# Residue replacements in a minibinder against a cyclic nucleotide-binding domain-containing protein

The target was a cyclic nucleotide-binding domain-containing protein from Rhodobacterales.

Target sequence: MKSKKDINIWDPNEIVYKAGDKSVSAYLVLDGSAEIISADGVKLNSFGPNELFGEASLVLKSDRTVSVVAGPTGLSAKVISSANLRKRLQKDVFLSALVRKLETRLITANQKIDALSQKTKKSK

Starting binder sequence: MSEAIRELRKMLEELEEMVAFLADEPKEVSSSSSDDDDEDTRIIIMMLIRELRKTMERLEKLIEALS

Predicted structure:
Amino acid sequence: MKSKKDINIWDPNEIVYKAGDKSVSAYLVLDGSAEIISADGVKLNSFGPNELFGEASLVLKSDRTVSVVAGPTGLSAKVISSANLRKRLQKDVFLSALVRKLETRLITANQKIDALSQKTKKSK
Amino acid sequence: MSEAIRELRKMLEELEEMVAFLADEPKEVSSSSSDDDDEDTRIIIMMLIRELRKTMERLEKLIEALS
Repeated sequence: MKSKKDINIWDPNEIVYKAGDKSVSAYLVLDGSAEIISADGVKLNSFGPNELFGEASLVLKSDRTVSVVAGPTGLSAKVISSANLRKRLQKDVFLSALVRKLETRLITANQKIDALSQKTKKSK
Repeated sequence: MSEAIRELRKMLEELEEMVAFLADEPKEVSSSSSDDDDEDTRIIIMMLIRELRKTMERLEKLIEALS
């Protein structure tokens, strides 16, 4: 039986992924740090232990929009595949229903924000 | 316009309540680290909180722009 805890370790400054890569997993930092780098090479953010990165839509469809590299002391993180998270949701009807309900509320809120933002930009 | 701002502030309050609900679980006990299903649930909740906070940030910026 394979272990369900996949842990990867990166050396200092090693590339975790690049902007444009397909998003197939998220990462939970266990030790060290993950440094978020824009396509222009600017450091945007840093994530430390017990923080999550790379969680781009589990519902679908975003290529990585930023690059991530291991920090100056390296990085160890639990690799969380989107396929495994979907399997977890399929096992737990209550958790799946909660996730769907909150995502629906998020979609509704973002749609209203987008609509109002467009109106304020257009002089209507 | 003030009605639109009030509606947006109400949406912000609702999102804040959802984050508080998700973050306010009685899980001060760290003995659950040996259960993979509990850890996966925690990760899913963390992802939900992050999405809620991103939306809250967008909403706060819009309210500020309209104010």

All structures and outcomes described here were predicted by a structural model and have not been checked by experiment.

## Round 1: T55I and L59R

The replacements T55I and L59R, both in the binder's second helix, weakened predicted binding. T55 had rested against target L106 and hydrogen-bonded to N110, while binder L59 lay against target I113. The variant could not be placed reliably, so its contacts were unknown. Isoleucine lacks threonine's hydroxyl, and arginine brings charge to a nonpolar contact, so either could have been responsible. The starting design remained the current lead.

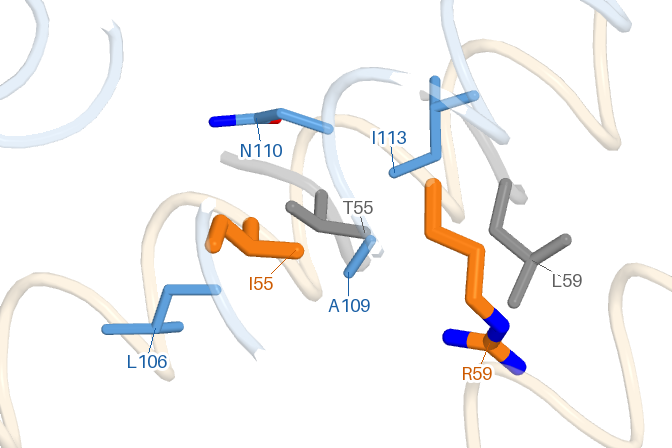
T55I and L59R, with old side chains gray, new ones orange, and target L106, A109, N110 and I113 blue. The close-ups each come from a single predicted structure, whose polar contacts are dashed; the text counts only contacts that most of the models share.

## Round 2: D40L

With D40L, near the start of the second helix, predicted binding was stronger. The aspartate had leaned on target R88 without forming a salt bridge. Leucine kept that contact and also reached target N84, although binder R50 stopped packing against target L52. A nonpolar side chain may have been a better partner for the hydrocarbon portion of R88. D40L was carried forward.

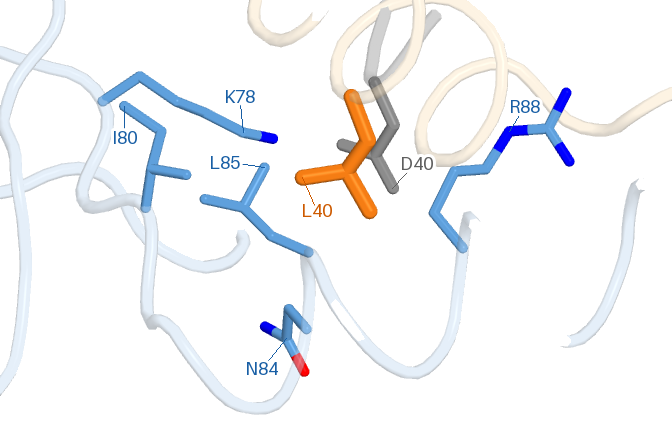
D40L beside target I80, N84, L85 and R88.

## Round 3: M18D

M18D, in the first helix, strengthened predicted binding. Like methionine, aspartate touched target L102 and R105, but it also formed a salt bridge with R105, a plausible source of the gain. Elsewhere, binder F21 met target L98, and binder L66 parted from target T120. This variant became the current lead.

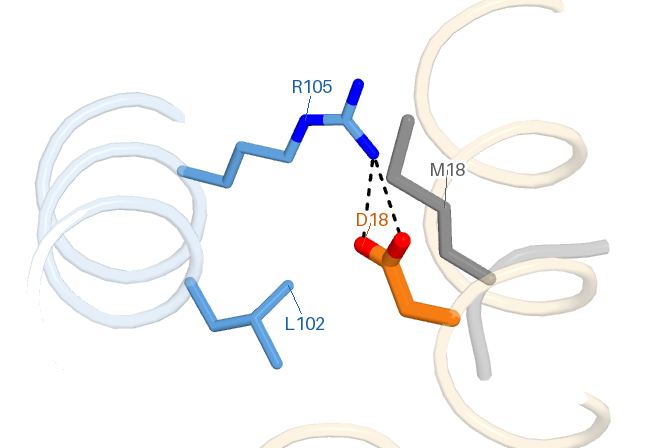
M18D with target L102 and R105.

## Round 4: E14A and L62K

Pairing E14A in the first helix with L62K in the second left predicted binding about the same. Binder position 14 only grazed target R105, whether it held glutamate or alanine. K62 preserved leucine's contacts with target I113 and L116, presumably through its long carbon chain, and added a hydrogen bond to S117. Binder A4 also reached target L116. Neither replacement was kept.

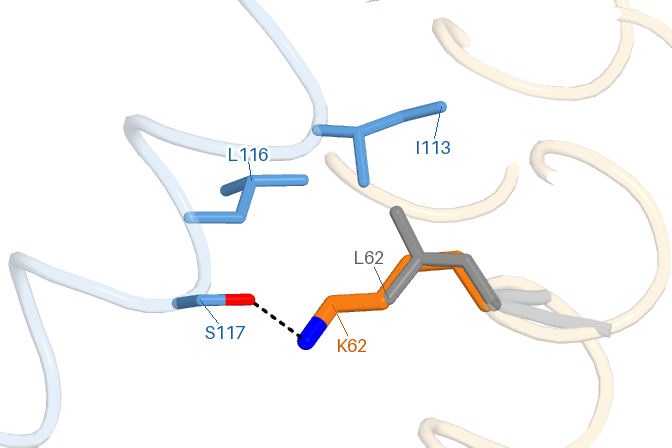
L62K near target I113, L116 and S117, with the old binder superimposed on the new pose.

## Round 5: I43V

Predicted binding was essentially unchanged by I43V in the second helix. Valine, one carbon smaller than isoleucine, still lay against target I80 and also touched target L52. In this design, either branched side chain appeared adequate for the nonpolar surface. The current lead retained I43.

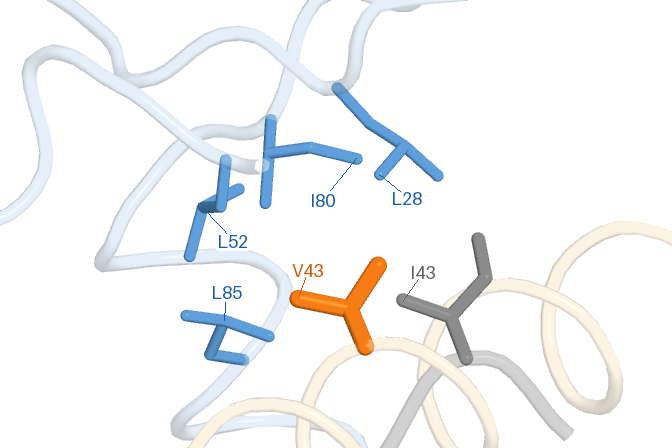
I43V among target L28, L52, I80 and L85.

## Round 6: S30E and E51M

S30E in the loop and E51M in the second helix together gave stronger predicted binding. Neither residue at position 30 made lasting contact with the target. Binder E51 had sat close to target E55, another negative charge, whereas methionine nestled against target E55, A56, V59, L60 and L106. Meanwhile, binder L40 lost target N84, and binder I44 lost target R88 and L95.

Exchanging repulsion for nonpolar packing was the likeliest explanation, though this round could not separate the replacements. Both entered the current lead.

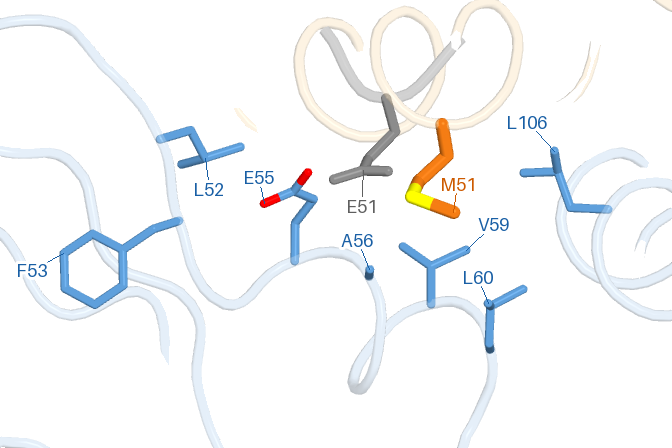
E51M surrounded by target E55, A56, V59, L60 and L106.

## Round 7: L52P

Predicted binding was weaker after L52P, in the middle of the binder's second helix. Leucine had contacted target L106, and proline touched both L102 and L106. Proline, however, lacks the backbone amide hydrogen that helps hold a helix together, and it may have disturbed its neighbours. Although some contacts appeared elsewhere, binder M51 lost target A56 and L60, and binder L22 lost target L102. The leucine stayed.

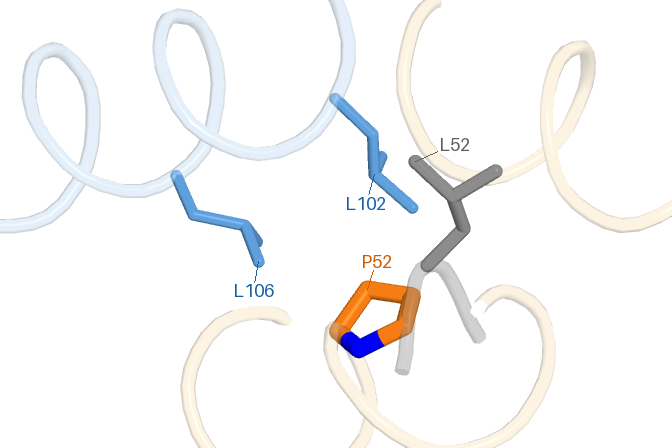
Binder L52P opposite target L102 and L106.

## Round 8: L40A

Shortening the second-helix leucine with L40A weakened predicted binding. Alanine still touched target R88, while binder I43 gained target L52 and binder I44 regained target R88 and L95. The contacts alone therefore did not explain the result; perhaps a methyl group covered too little of R88. The current lead kept L40.

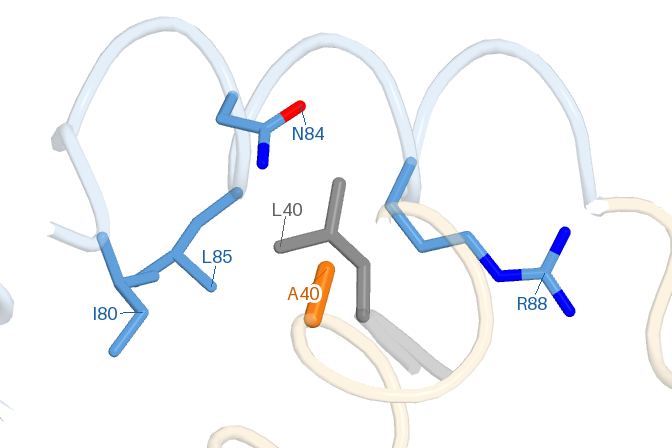
L40A beside target I80, N84, L85 and R88.

## Round 9: E39Y and M51E

When E39Y and M51E were combined in the second helix, predicted binding became weaker. Tyrosine lay against target L28 and K78 but gave up the salt bridge from binder E39 to target K78. Restoring glutamate at position 51 removed methionine's packing and again put a negative charge beside target E55. The result fitted the interpretation of round 6, although the lost salt bridge could also have contributed. Both replacements were discarded.

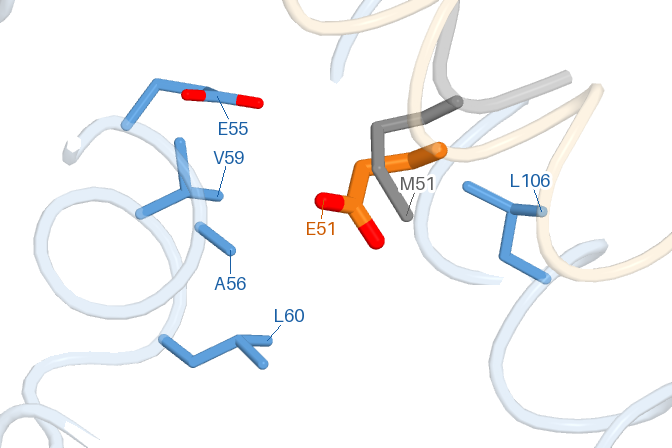
M51E with target E55, A56, V59, L60 and L106.

## Round 10: L40M

L40M made no appreciable difference to predicted binding. Methionine rested on target R88 as leucine had, and binder I44 recovered its contacts with target R88 and L95. Taken with the aspartate and alanine results, this suggested that the position favored a sizeable nonpolar side chain without demanding one exact shape. Leucine was retained.

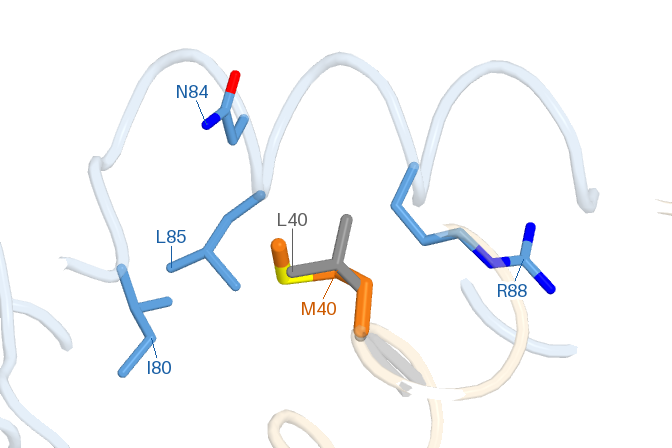
L40M near target I80, N84, L85 and R88.

## Round 11: M51R

The single replacement M51R led to weaker predicted binding. Arginine formed a salt bridge with target E103 and still touched L106, but lost methionine's packing against target E55, A56, V59 and L60. Because nothing else was replaced, this round showed that position 51 mattered in its own right. Filling the largely nonpolar patch seemed more valuable than supplying either charge, and M51 stayed in the current lead.

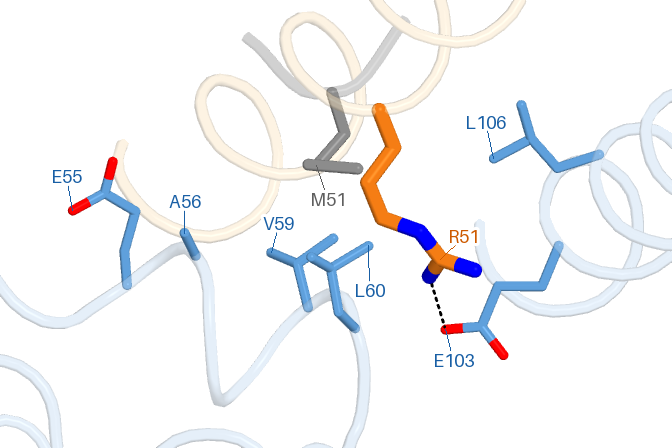
M51R among target E55, A56, V59, L60, E103 and L106.

## Round 12: L62M

Near the end of the second helix, L62M left predicted binding much as it was. Leucine had touched target I113 and L116, whereas methionine touched L116 and S117. As with lysine in round 4, the site appeared to tolerate another long side chain that reached target L116. The replacement was not adopted.

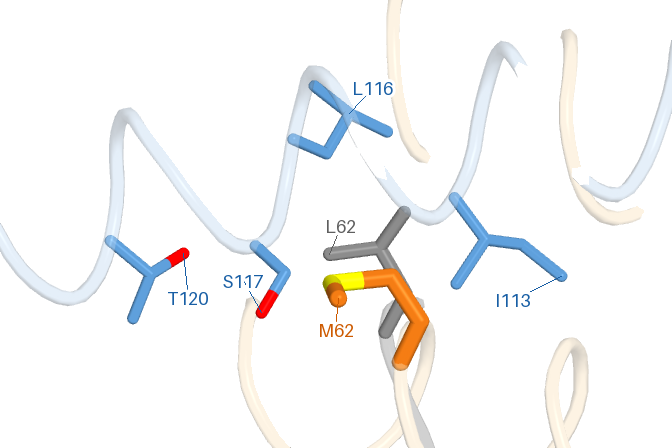
L62M alongside target I113, L116, S117 and T120.

## Round 13: R50K

Predicted binding grew stronger with R50K in the second helix. Lysine preserved both arginine's hydrogen bond to the backbone of target L52 and its salt bridge with target E55. Its packing shifted from target L52 to E55, and binder M46 now settled against target L52. The slimmer charged group may have let neighbouring side chains fit better while maintaining the polar interactions. R50K joined the current lead.

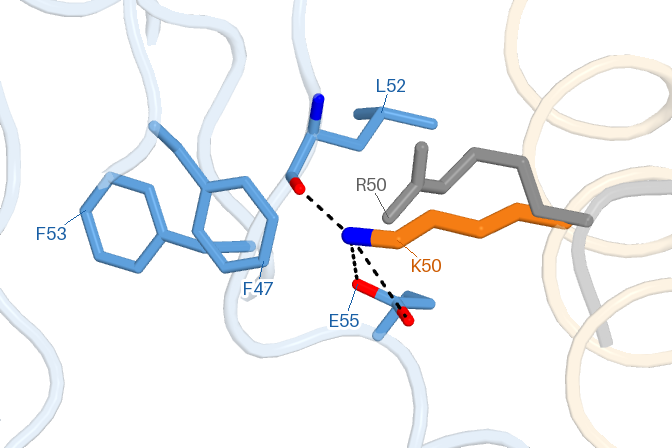
R50K with target F47, L52, F53 and E55.

## Round 14: L22I

After L22I in the first helix, predicted binding was about the same. Both isomers contacted target L102, which suggested that the position of the branch mattered little. A salt bridge appeared between binder E14 and target R105, and binder I44 touched target L95, without evident net benefit. L22 was kept.

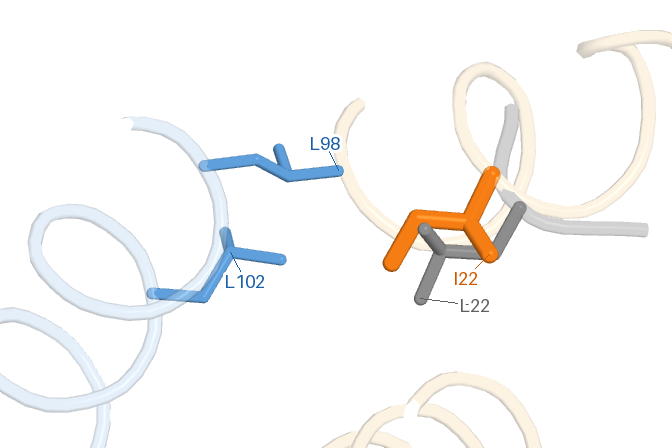
L22I next to target L98 and L102.

## Round 15: M11Y

M11Y, also in the first helix, had no clear effect on predicted binding. Tyrosine retained methionine's contacts with target A109 and K112 and extended to T108. Binder I44 gained target L95, while binder L15 lost target R105. There seemed to be room for an aromatic ring but no advantage in it, and the current lead was unchanged.

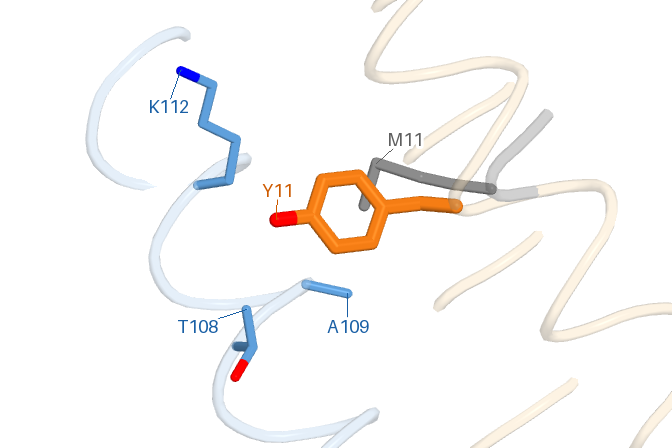
M11Y against target T108, A109 and K112.

## Round 16: A4D

Predicted binding held steady with A4D, at the beginning of the first helix. Alanine had made no consistent contact with the target, whereas aspartate reached target L116. A charged side chain meeting a leucine at the rim of the interface probably offered little. A4D was not carried forward.

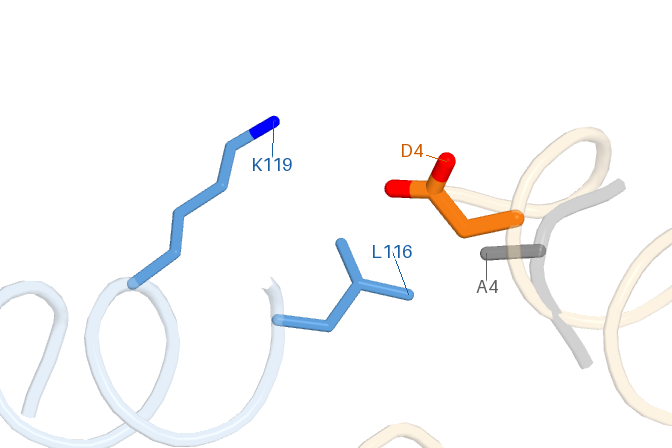
A4D near target L116 and K119.

## Round 17: A4D and I43V

Made together, A4D and I43V weakened predicted binding. D4 touched target L116 and formed a salt bridge with K119, and binder V43 maintained the contact with target I80. Elsewhere, binder M46 lost target L52, and binder K54 lost its salt bridge with target E55. These central losses may have outweighed the gain at the rim.

Each replacement had been neutral alone, but I43V had been tested on an earlier lead, so the cause could have been either the pairing or the changed background. Neither was kept.

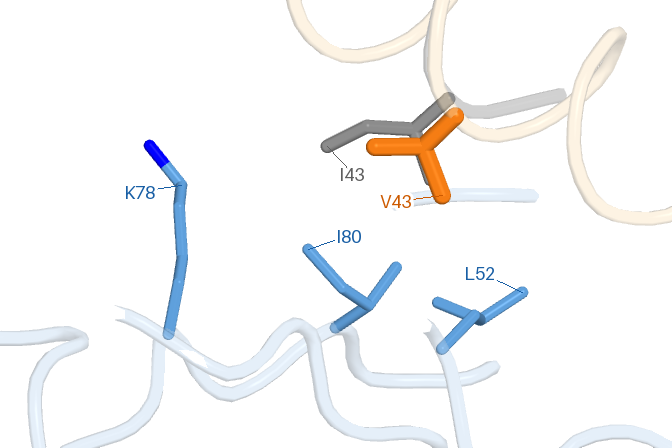
I43V with target L52, K78 and I80.

## Round 18: A4D and M11Y

Combining A4D with M11Y in the first helix left predicted binding roughly level with that of the current lead. D4 again reached target L116, Y11 added target T108 to the contacts with A109 and K112, and binder L15 lost target R105. The pair behaved much as each had separately, and neither was adopted.

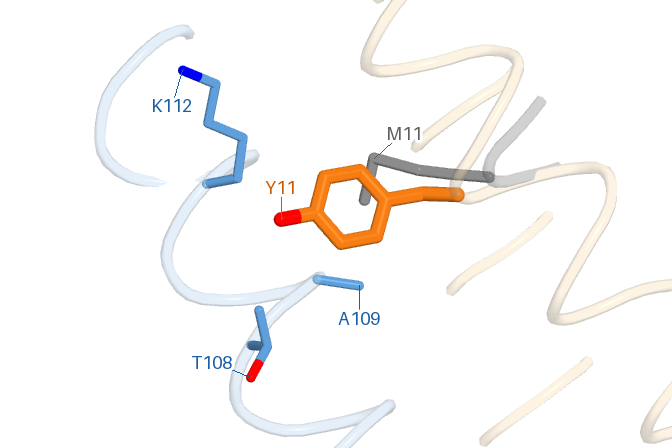
M11Y beside target T108, A109 and K112.

## The final design: M18D, S30E, D40L, R50K and E51M

The best design was the one obtained in round 13. Its predicted binding was far stronger than that of the starting design, and its interface was modelled with confidence.

Final binder sequence: MSEAIRELRKMLEELEEDVAFLADEPKEVESSSSDDDDELTRIIIMMLIKMLRKTMERLEKLIEALS

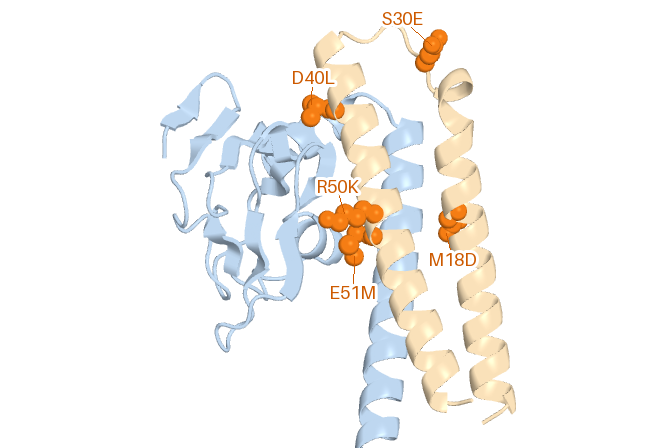
The final complex, with the target pale blue, the binder pale orange and the side chains that differ from the start as orange spheres.

## What the predictions favored

The predictions favored a nonpolar face along the binder's second helix. Binder I43, I44, M46, M47, L48 and L52 covered a surface that included target L52, L58, I80, L85, L89, V99, L102 and L106. Position 51 did best with methionine, which reached target A56, V59, L60 and L106, and position 40 with leucine or methionine against target R88.

Complementary polar groups bordered this face. Aspartate at binder position 18 paired with target R105, and lysine was preferred to arginine at position 50, beside target E55. Binder E39, K54 and R58 formed salt bridges with target K78, E55 and D114, respectively, and binder T55 hydrogen-bonded to target N110, although none of these was tested alone. Binder positions 11, 22 and 62 accepted other bulky nonpolar residues without benefit.

The predictions argued against a charge of either sign at position 51, alanine or aspartate at 40, and proline at 52. They also disfavored T55I with L59R, and A4D with I43V. Extra contacts from positions 4 and 11 were not enough to strengthen predicted binding.